# Nanobody substitutions against an Erysipelothrix Ig-like domain

The target is an Ig-like domain-containing protein from an Erysipelothrix species.

Target sequence: MRYPNPTVTVDKVENPTKIEATPAIAESSLKWVIKSGTTDIKSGTGSIITEDLKGLADGSYTVVFTERSPRGFNQRCSERFYSESTD

Starting nanobody, numbered sequentially along the chain: QVQLQESGGGLVQPGGSLRLSCAASGLTLSDNAMSWYRQAPGKERELVATTFSGISRTQYADSVKGRFTISRDNAKNTVSLQMNSLKPEDTAVYYCNLREYGPLRSKRYWGQGTQVTVSS

Predicted structure:
């Protein structure tokens, strides 16, 4: 039987100020990567991204969270978002 | 090349309704957003509503929530703005905007605008 995947939400699809993952497994750890195309732009740990959303170039992005359970299972979730400066 | 064709502006009494339309052609990227902005005389242009390609999410300015509805026909790349319960403060030029998103880059396109006037 497989565990459900974690989930991720963005507060806004364009210019999010907060991205938050909800782990599916108790006592798990979360790591994240923000990608543009195939390029890793930023990475970190934890379930919440706020300050690292600042300073992103315009364009499309994918955030990927990887949840690692205490027993070593890995599960992933991802979400798309966009950055668009004014002017 | 990308072209935006706007329609639907006009003069209406307070409490009335209008429906704006904007058709986009020549798009080169599947990830995009279409928005309506408005600019009243002497004011900065403000975002009114946004819808995204392939994503069932919409965003509204607080001042229009519950009165305006944005909708999108992805097959025709056409966005509409249904404006109900119109007020004099809704008077502005309304602009269609398209943003195409790529990796580390976006492109932005504007329509020429359509005048909406809410007056007795």
């Amino acid at each position: 039987m497989r565990y459900p995947n974690p989930t991720v939400t963005v507060d806004k699809v364009e210019n999010p100020t907060k991205i938050e993952a909800t782990p599916a497994i108790a006592e798990s750890s979360l790591k994240w990567v923000i990608k543009s195309g195939t390029t890793d732009i930023k990475s970190g740990t934890g379930s919440i991204i706020t300050e690292d959303l600042k300073g992103l170039a315009d364009g499309s992005y994918t955030v990927v969270f990887t949840e690692r359970s205490p027993r070593g299972f890995n599960q992933r979730c991802s979400e798309r978002f966009y950055s668009e400066s004014t002017d | 090349q990308v072209q935006l064709q706007e329609s639907g502006g006009g003069l209406v009494q307070p409490g009335g309704s209008l429906r704006l339309s904007c058709a986009a052609s020549g798009l080169t990227l599947s990830d995009n957003a279409m928005s309506w902005y408005r600019q009243a005389p002497g004011k900065e242009r403000e975002l009114v509503a946004t819808t995204f390609s392939g994503i069932s999410r919409t965003q509204y300015a607080d001042s229009v929530k519950g009165r305006f509805t944005i909708s999108r026909d992805n097959a025709k790349n056409t966005v509409s703005l249904q404006m109900n319960s119109l007020k004099p403060e809704d008077t502005a030029v309304y602009y269609c905007n398209l943003r195409e998103y790529g990796p580390l880059r976006s492109k932005r396109y504007w329509g020429q605008g359509t005048q909406v006037t809410v007056s007795s």

All structures and changes in binding described here are computed predictions, with no measurement to confirm them.

## The loops around target Tyr82

Trial 1 applies p.Asp31Trp/p.Tyr101Asp/p.Arg105Thr to the starting nanobody, the initial baseline. Binder Asp31 (CDR1) forms a salt bridge with target Arg80 and hydrogen-bonds to Tyr82. In CDR3, Tyr101 hydrogen-bonds to target Glu14 and rests against Gly59, Ser60 and Tyr82, while Arg105 pairs backbones with target Asp58. Predicted binding is much weaker, and no reliable complex emerges. Losing both a charge pair and an aromatic contact is a plausible cause.

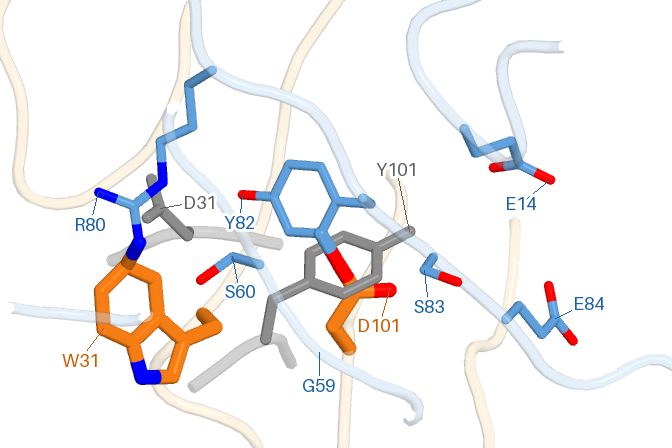
p.Tyr101Asp and p.Asp31Trp near target Glu14, Arg80 and Tyr82, with old side chains gray, new ones orange and target residues blue. The close-ups each come from a single predicted structure, whose polar contacts are dashed; the text counts only contacts that most of the models share.

Trial 2 is p.Ile55Phe/p.Tyr101Val, replacing the same tyrosine and a CDR2 isoleucine that touches target Val13 and Tyr82. The pair makes predicted binding much weaker and leaves the pose uncertain. Valine lacks tyrosine's reach and hydroxyl, though the bulkier Phe55 could also contribute.

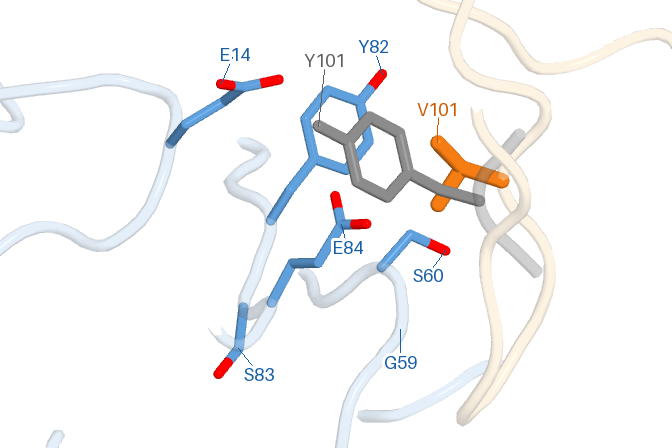
p.Tyr101Val near target Glu14, Ser60 and Tyr82.

Trial 3, p.Ile55Tyr/p.Tyr101Glu/p.Arg108Asn, revisits those positions and adds CDR3 Arg108, which forms a salt bridge with target Glu84 and contacts Ser85 and Thr86. Predicted binding is weaker, without a dependable pose. Adding an acid and removing a base probably suits this glutamate-bearing surface poorly.

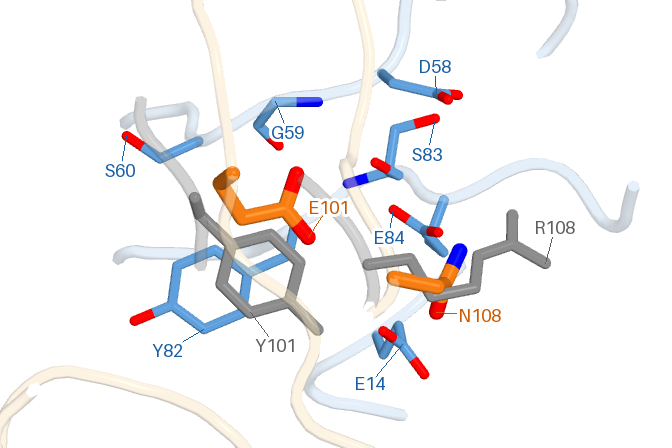
p.Tyr101Glu and p.Arg108Asn, laid onto the baseline pose, near target Glu14, Tyr82 and Glu84.

## The CDR3 backbone and the edge of CDR2

Trial 4 is p.Leu104Pro/p.Lys107Asp. Binder Leu104 nestles against target Ser36 and Tyr61, with its backbone hydrogen-bonded to Ser36; Lys107 has no consistent partner. The result is weaker predicted binding and no trustworthy placement. Proline restricts the backbone and lacks an amide hydrogen, which could disturb the loop, but the charge reversal may matter too.

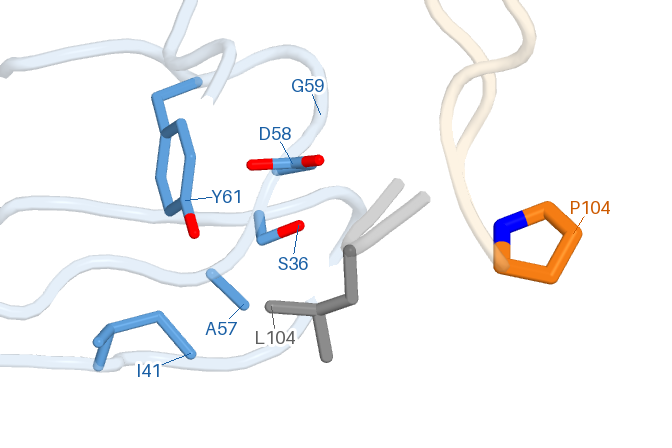
p.Leu104Pro, laid onto the baseline pose, near target Ser36, Ile41 and Tyr61.

In trial 5, p.Gln59Asp/p.Ser106Arg replaces a CDR2 glutamine that only grazes target Lys12, Val13 and Glu14, and a CDR3 serine hydrogen-bonded to target Glu84. Predicted binding is about the same, so the baseline stays. Binder Asp59 hydrogen-bonds to the backbone of target Val13 and Glu14, but Arg106 finds no lasting partner and CDR3 loses backbone bonds to target Ser36 and Ser60. Gains and losses may cancel.

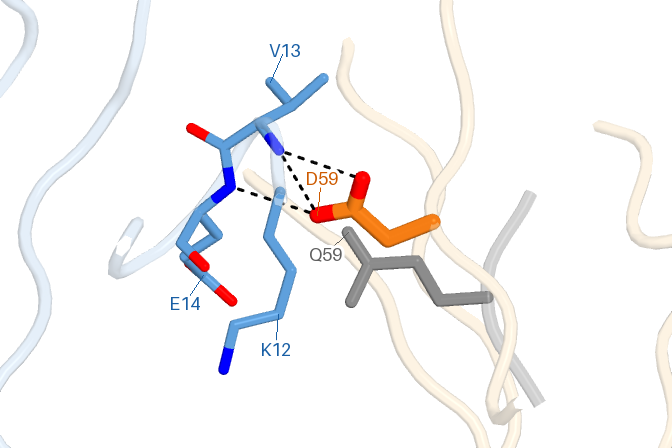
p.Gln59Asp beside target Lys12, Val13 and Glu14.

Trial 6, p.Tyr101Trp/p.Gly102Asn, changes the tyrosine lying against target Tyr82 and the adjacent glycine, whose backbone pairs with target Ser60. Predicted binding becomes much weaker, and the complex cannot be modelled reliably. Keeping an aromatic ring is not enough here: tryptophan may be too large, or the loop may need glycine's conformational freedom.

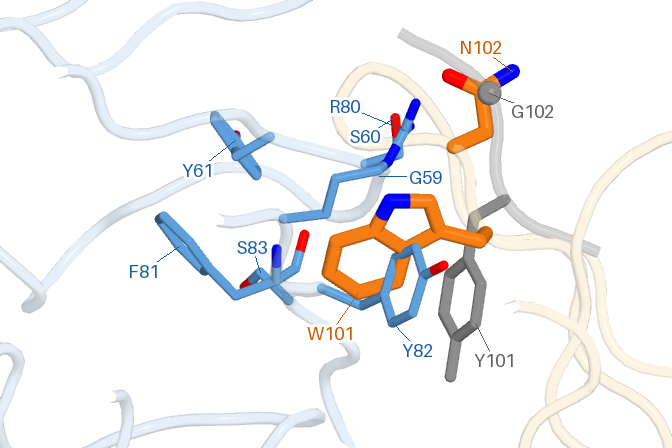
p.Tyr101Trp and p.Gly102Asn, laid onto the baseline pose, near target Ser60, Tyr61 and Tyr82.

## The surfaces at target Ser36, Val13 and Arg80

Trial 7 is p.Asp31Glu/p.Pro103Val. Binder Asp31 engages target Arg80 and Tyr82, and CDR3 Pro103 touches target Gly37. Predicted binding is stronger, and this becomes the baseline. Glu31 keeps the salt bridge and the Tyr82 hydrogen bond, lies against Arg80 and adds a bond to target Ser60, while Val103 meets target Ser36. A longer acid or a less constrained loop could explain the gain, but the trial does not separate them.

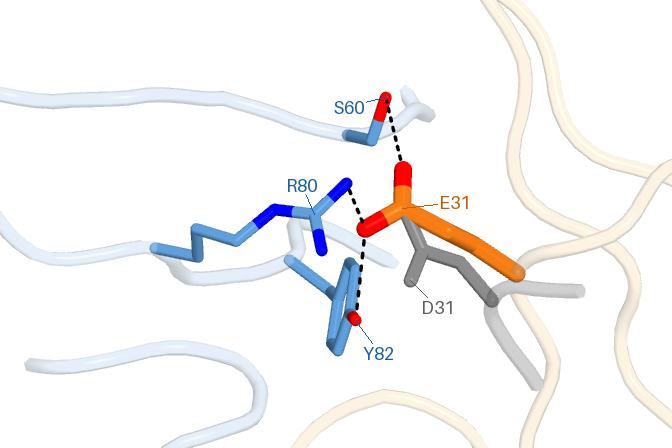
p.Asp31Glu among target Ser60, Arg80 and Tyr82.

Trial 8 tests p.Leu104His alone. In this baseline the leucine fits against target Ser36, Ile41 and Tyr61 and retains its backbone bond to Ser36. Histidine gives weaker predicted binding. It hydrogen-bonds to Ser36 but loses the packing, and binder Val103 also loses touch with Ser36. A polar ring seems a poor substitute for an aliphatic side chain on this partly hydrophobic patch.

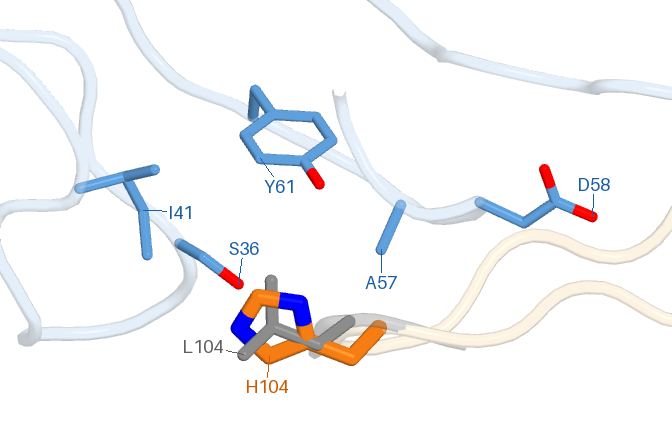
p.Leu104His near target Ser36, Ile41 and Tyr61.

Trial 9 replaces the same leucine, with the same contacts, through p.Leu104Pro alone. Again predicted binding is weaker. Pro104 merely brushes target Asp58, and the backbone bond between binder Gly102 and target Ser60 disappears. Proline is therefore unfavorable even without trial 4's charge reversal, probably because it both gives up leucine's packing and reshapes the loop.

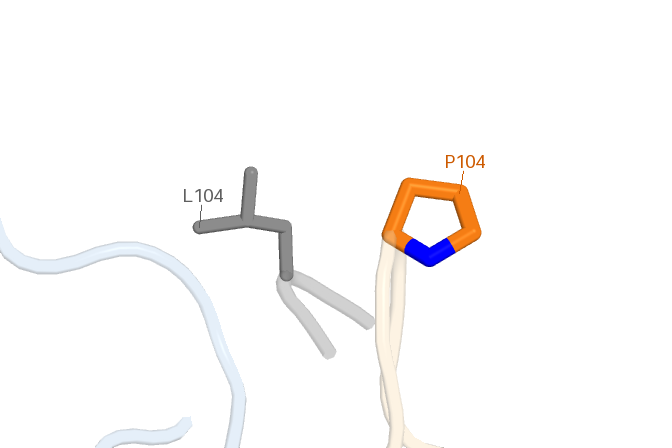
p.Leu104Pro, with the baseline binder laid onto the variant's pose and no target residues drawn.

Trial 10, p.Phe52Leu, changes a CDR2 ring that sits against target Val13, Glu14 and Tyr82. This single substitution makes predicted binding much weaker and leaves no credible pose. Leucine is also hydrophobic, so the site likely needs the size or flat face of phenylalanine.

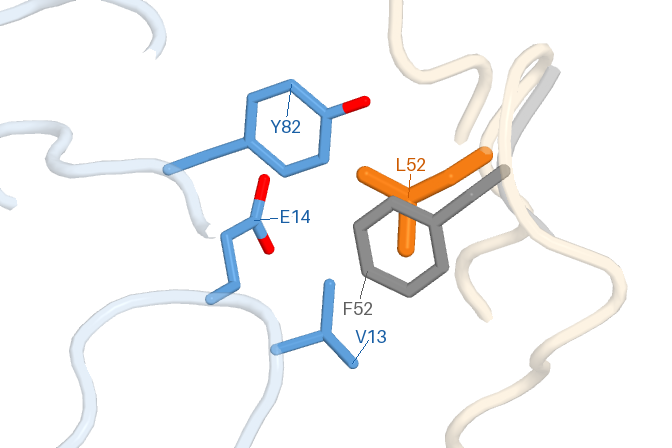
p.Phe52Leu near target Val13, Glu14 and Tyr82.

Trial 11 combines p.Glu31Asp/p.Gly54Leu/p.Gln59Glu. Binder Glu31 bonds to target Ser60, Arg80 and Tyr82; in CDR2, Gly54 hardly reaches Arg80, and Gln59 skims target Lys12 and Val13. Stronger predicted binding makes this the new baseline. Asp31 retains the hydrogen bonds and salt bridge, Leu54 leans on Arg80, and Glu59 contacts Val13 and hydrogen-bonds to its backbone. Filling out two marginal contacts may be what helps, although no substitution is isolated.

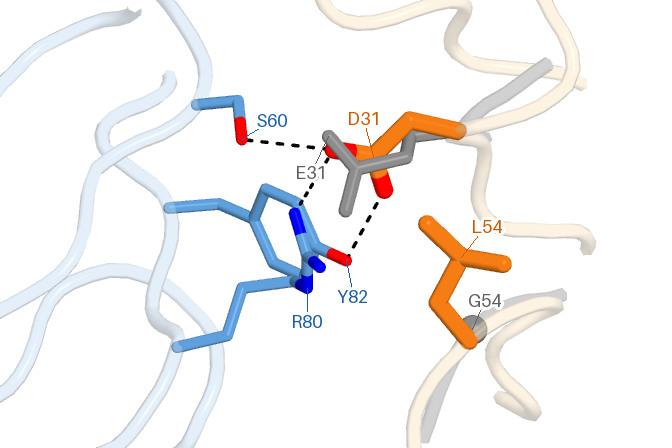
p.Glu31Asp and p.Gly54Leu near target Ser60, Arg80 and Tyr82.

## CDR1 and the loop along target Asp58

Trial 12 is p.Asp31Phe/p.Arg105His, replacing the acid paired with target Arg80 and the arginine whose backbone bonds to target Asp58. Predicted binding comes out weaker. Phe31 touches target Ser60, Arg80 and Phe81 but cannot reproduce the acid's polar bonds. His105 loses the Asp58 pairing and only grazes target Tyr82. The added nonpolar contact apparently does not make up for these losses.

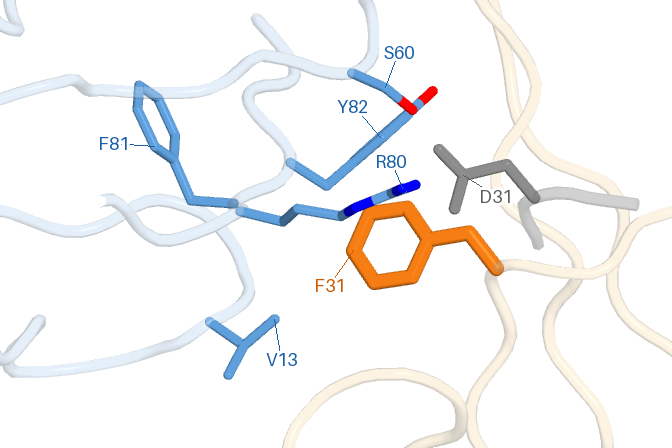
p.Asp31Phe near target Ser60, Arg80, Phe81 and Tyr82.

Trial 13, p.Val103Pro, restores the starting residue where valine touches target Ser36. Predicted binding is essentially unchanged, and the baseline keeps valine. Proline contacts target Gly37 again, and binder Asp31 loses its bond to target Ser60. Either residue seems acceptable in this background, so proline's cost at position 104 does not extend to its neighbor.

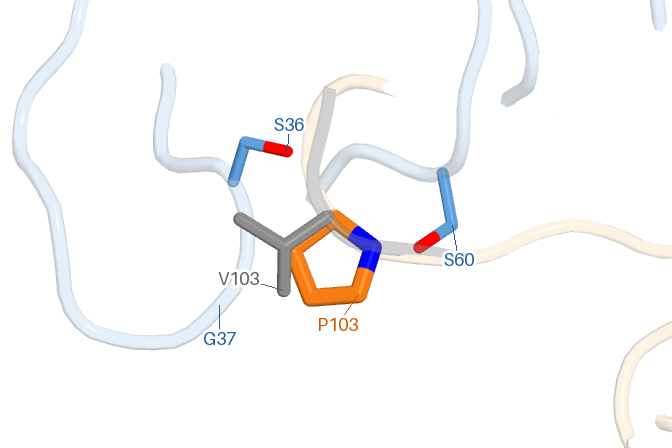
p.Val103Pro near target Ser36, Gly37 and Ser60.

Trial 14 tests p.Arg105Tyr alone, at a residue that holds target Asp58 through its backbone. Tyrosine yields stronger predicted binding and joins the baseline. The backbone bond persists, and binder Ser106 now hydrogen-bonds to Asp58 too. Elsewhere, binder Arg99 loses packing against target Glu14, and binder Glu59 sits near that like charge. The ring gains no clear contact of its own, so the contacts do not fully explain the result; it may help settle the loop.

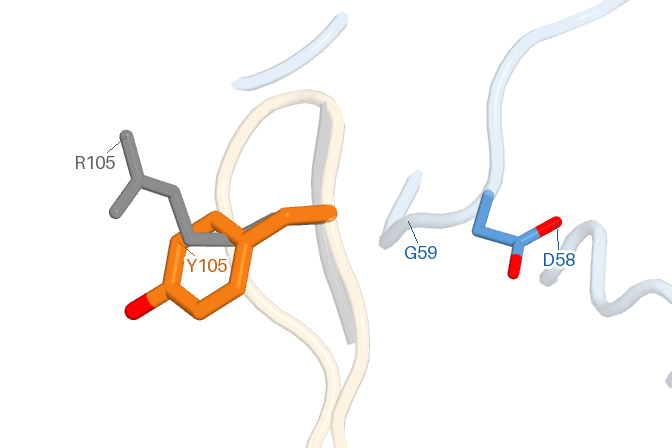
p.Arg105Tyr beside target Asp58 and Gly59.

## CDR2 and CDR3 around target Glu14

Trial 15 is p.Tyr101Glu/p.Gly102Asn. Binder Tyr101 bonds to target Glu14 and lies across Gly59, Ser60, Tyr82 and Glu84, while Gly102 pairs with the target's Ser60 backbone. Predicted binding is much weaker, with no well-defined complex. An acid between Glu14 and Glu84 would probably be repelled, and Asn102 may strain the loop, as it could in trial 6.

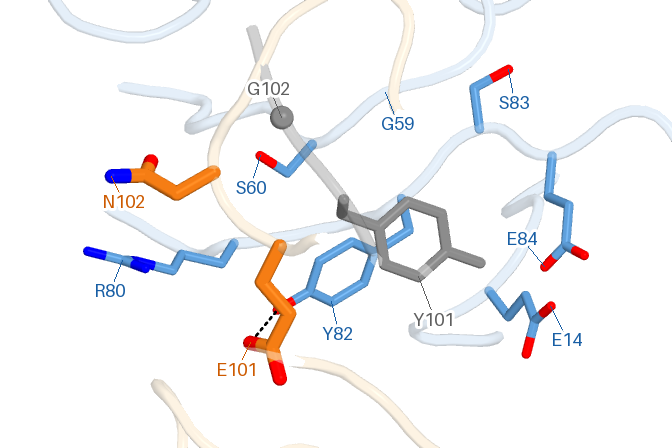
p.Tyr101Glu and p.Gly102Asn near target Glu14, Ser60, Tyr82 and Glu84.

Trial 16 introduces p.Ile55Leu/p.Glu59Ile/p.Ser106Gly. Binder Ile55 touches target Val13, Arg80 and Tyr82, Glu59 bonds to the Val13 backbone, and Ser106 bonds to target Asp58. Together the substitutions leave predicted binding much weaker and the pose unresolved. Removing hydrogen-bonding side chains while altering the branching at position 55 offers several possible causes.

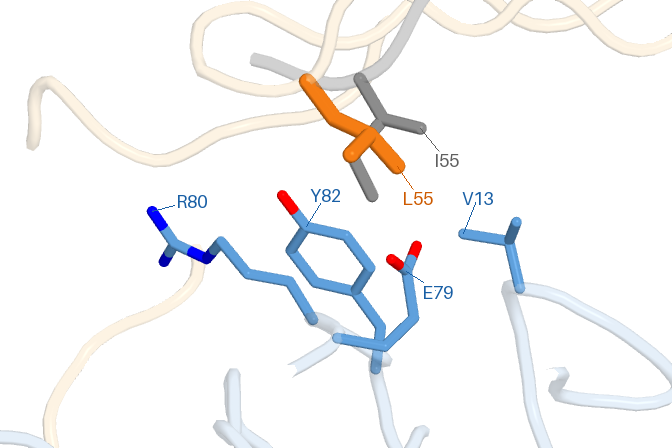
p.Ile55Leu near target Val13, Arg80 and Tyr82.

Trial 17, p.Asp31Arg/p.Tyr101Val, replaces the acid facing target Arg80 and the ring spanning target Glu14, Tyr82 and Glu84. Much weaker predicted binding follows, with no convincing placement. Arg31 would bring like charges together and Val101 would leave much of the ring's space empty, so either could be responsible.

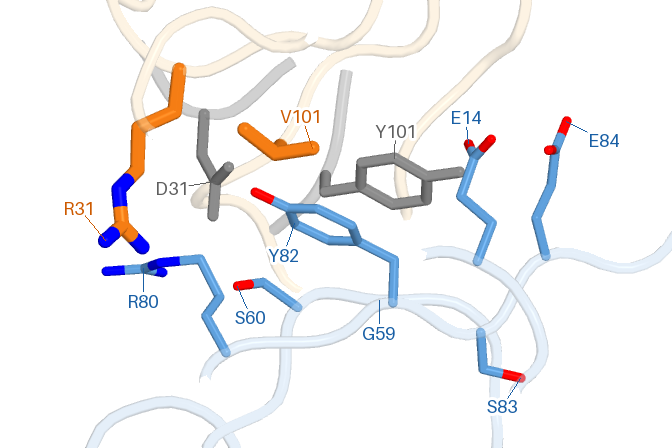
p.Tyr101Val and p.Asp31Arg, laid onto the baseline pose, near target Glu14, Arg80 and Tyr82.

## The whole interface

The best design comes from trial 14 and carries p.Gly54Leu/p.Gln59Glu/p.Pro103Val/p.Arg105Tyr relative to the start. Its predicted binding is much stronger than the starting nanobody's, and its interface is modelled with confidence.

Final sequence: QVQLQESGGGLVQPGGSLRLSCAASGLTLSDNAMSWYRQAPGKERELVATTFSLISRTEYADSVKGRFTISRDNAKNTVSLQMNSLKPEDTAVYYCNLREYGVLYSKRYWGQGTQVTVSS

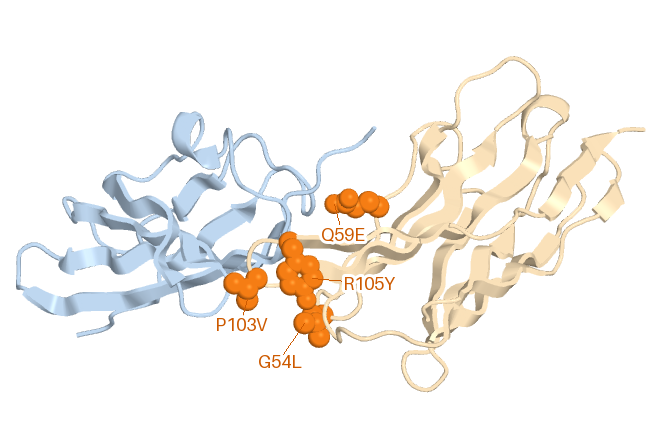
The final complex, with the target pale blue, the binder pale orange and side chains that differ from the start as orange spheres.

The predictions favor aromatic and aliphatic binder residues around target Val13 and Tyr82: Phe52, Ile55 and Tyr101. The evidence is direct for Phe52. Every variant lacking Ile55 or Tyr101 has weaker predicted binding, but each also carries other substitutions.

At target Arg80, they favor an acid at binder position 31, either aspartate or glutamate. Leu54 and Glu59 extend the CDR2 contacts, although their benefit appears only in a combined trial. Binder Arg99 and Arg108 complement target Glu14 and Glu84, with neither tested alone.

Along CDR3, the favored arrangement keeps backbone bonds to target Ser36, Asp58 and Ser60. It uses glycine at 102, valine or proline at 103, leucine at 104 against target Ile41 and Tyr61, and tyrosine at 105. The predictions argue against leucine at 52 and histidine or proline at 104 and, less directly, against removing the acid at 31 or replacing Tyr101, Gly102 or Ile55.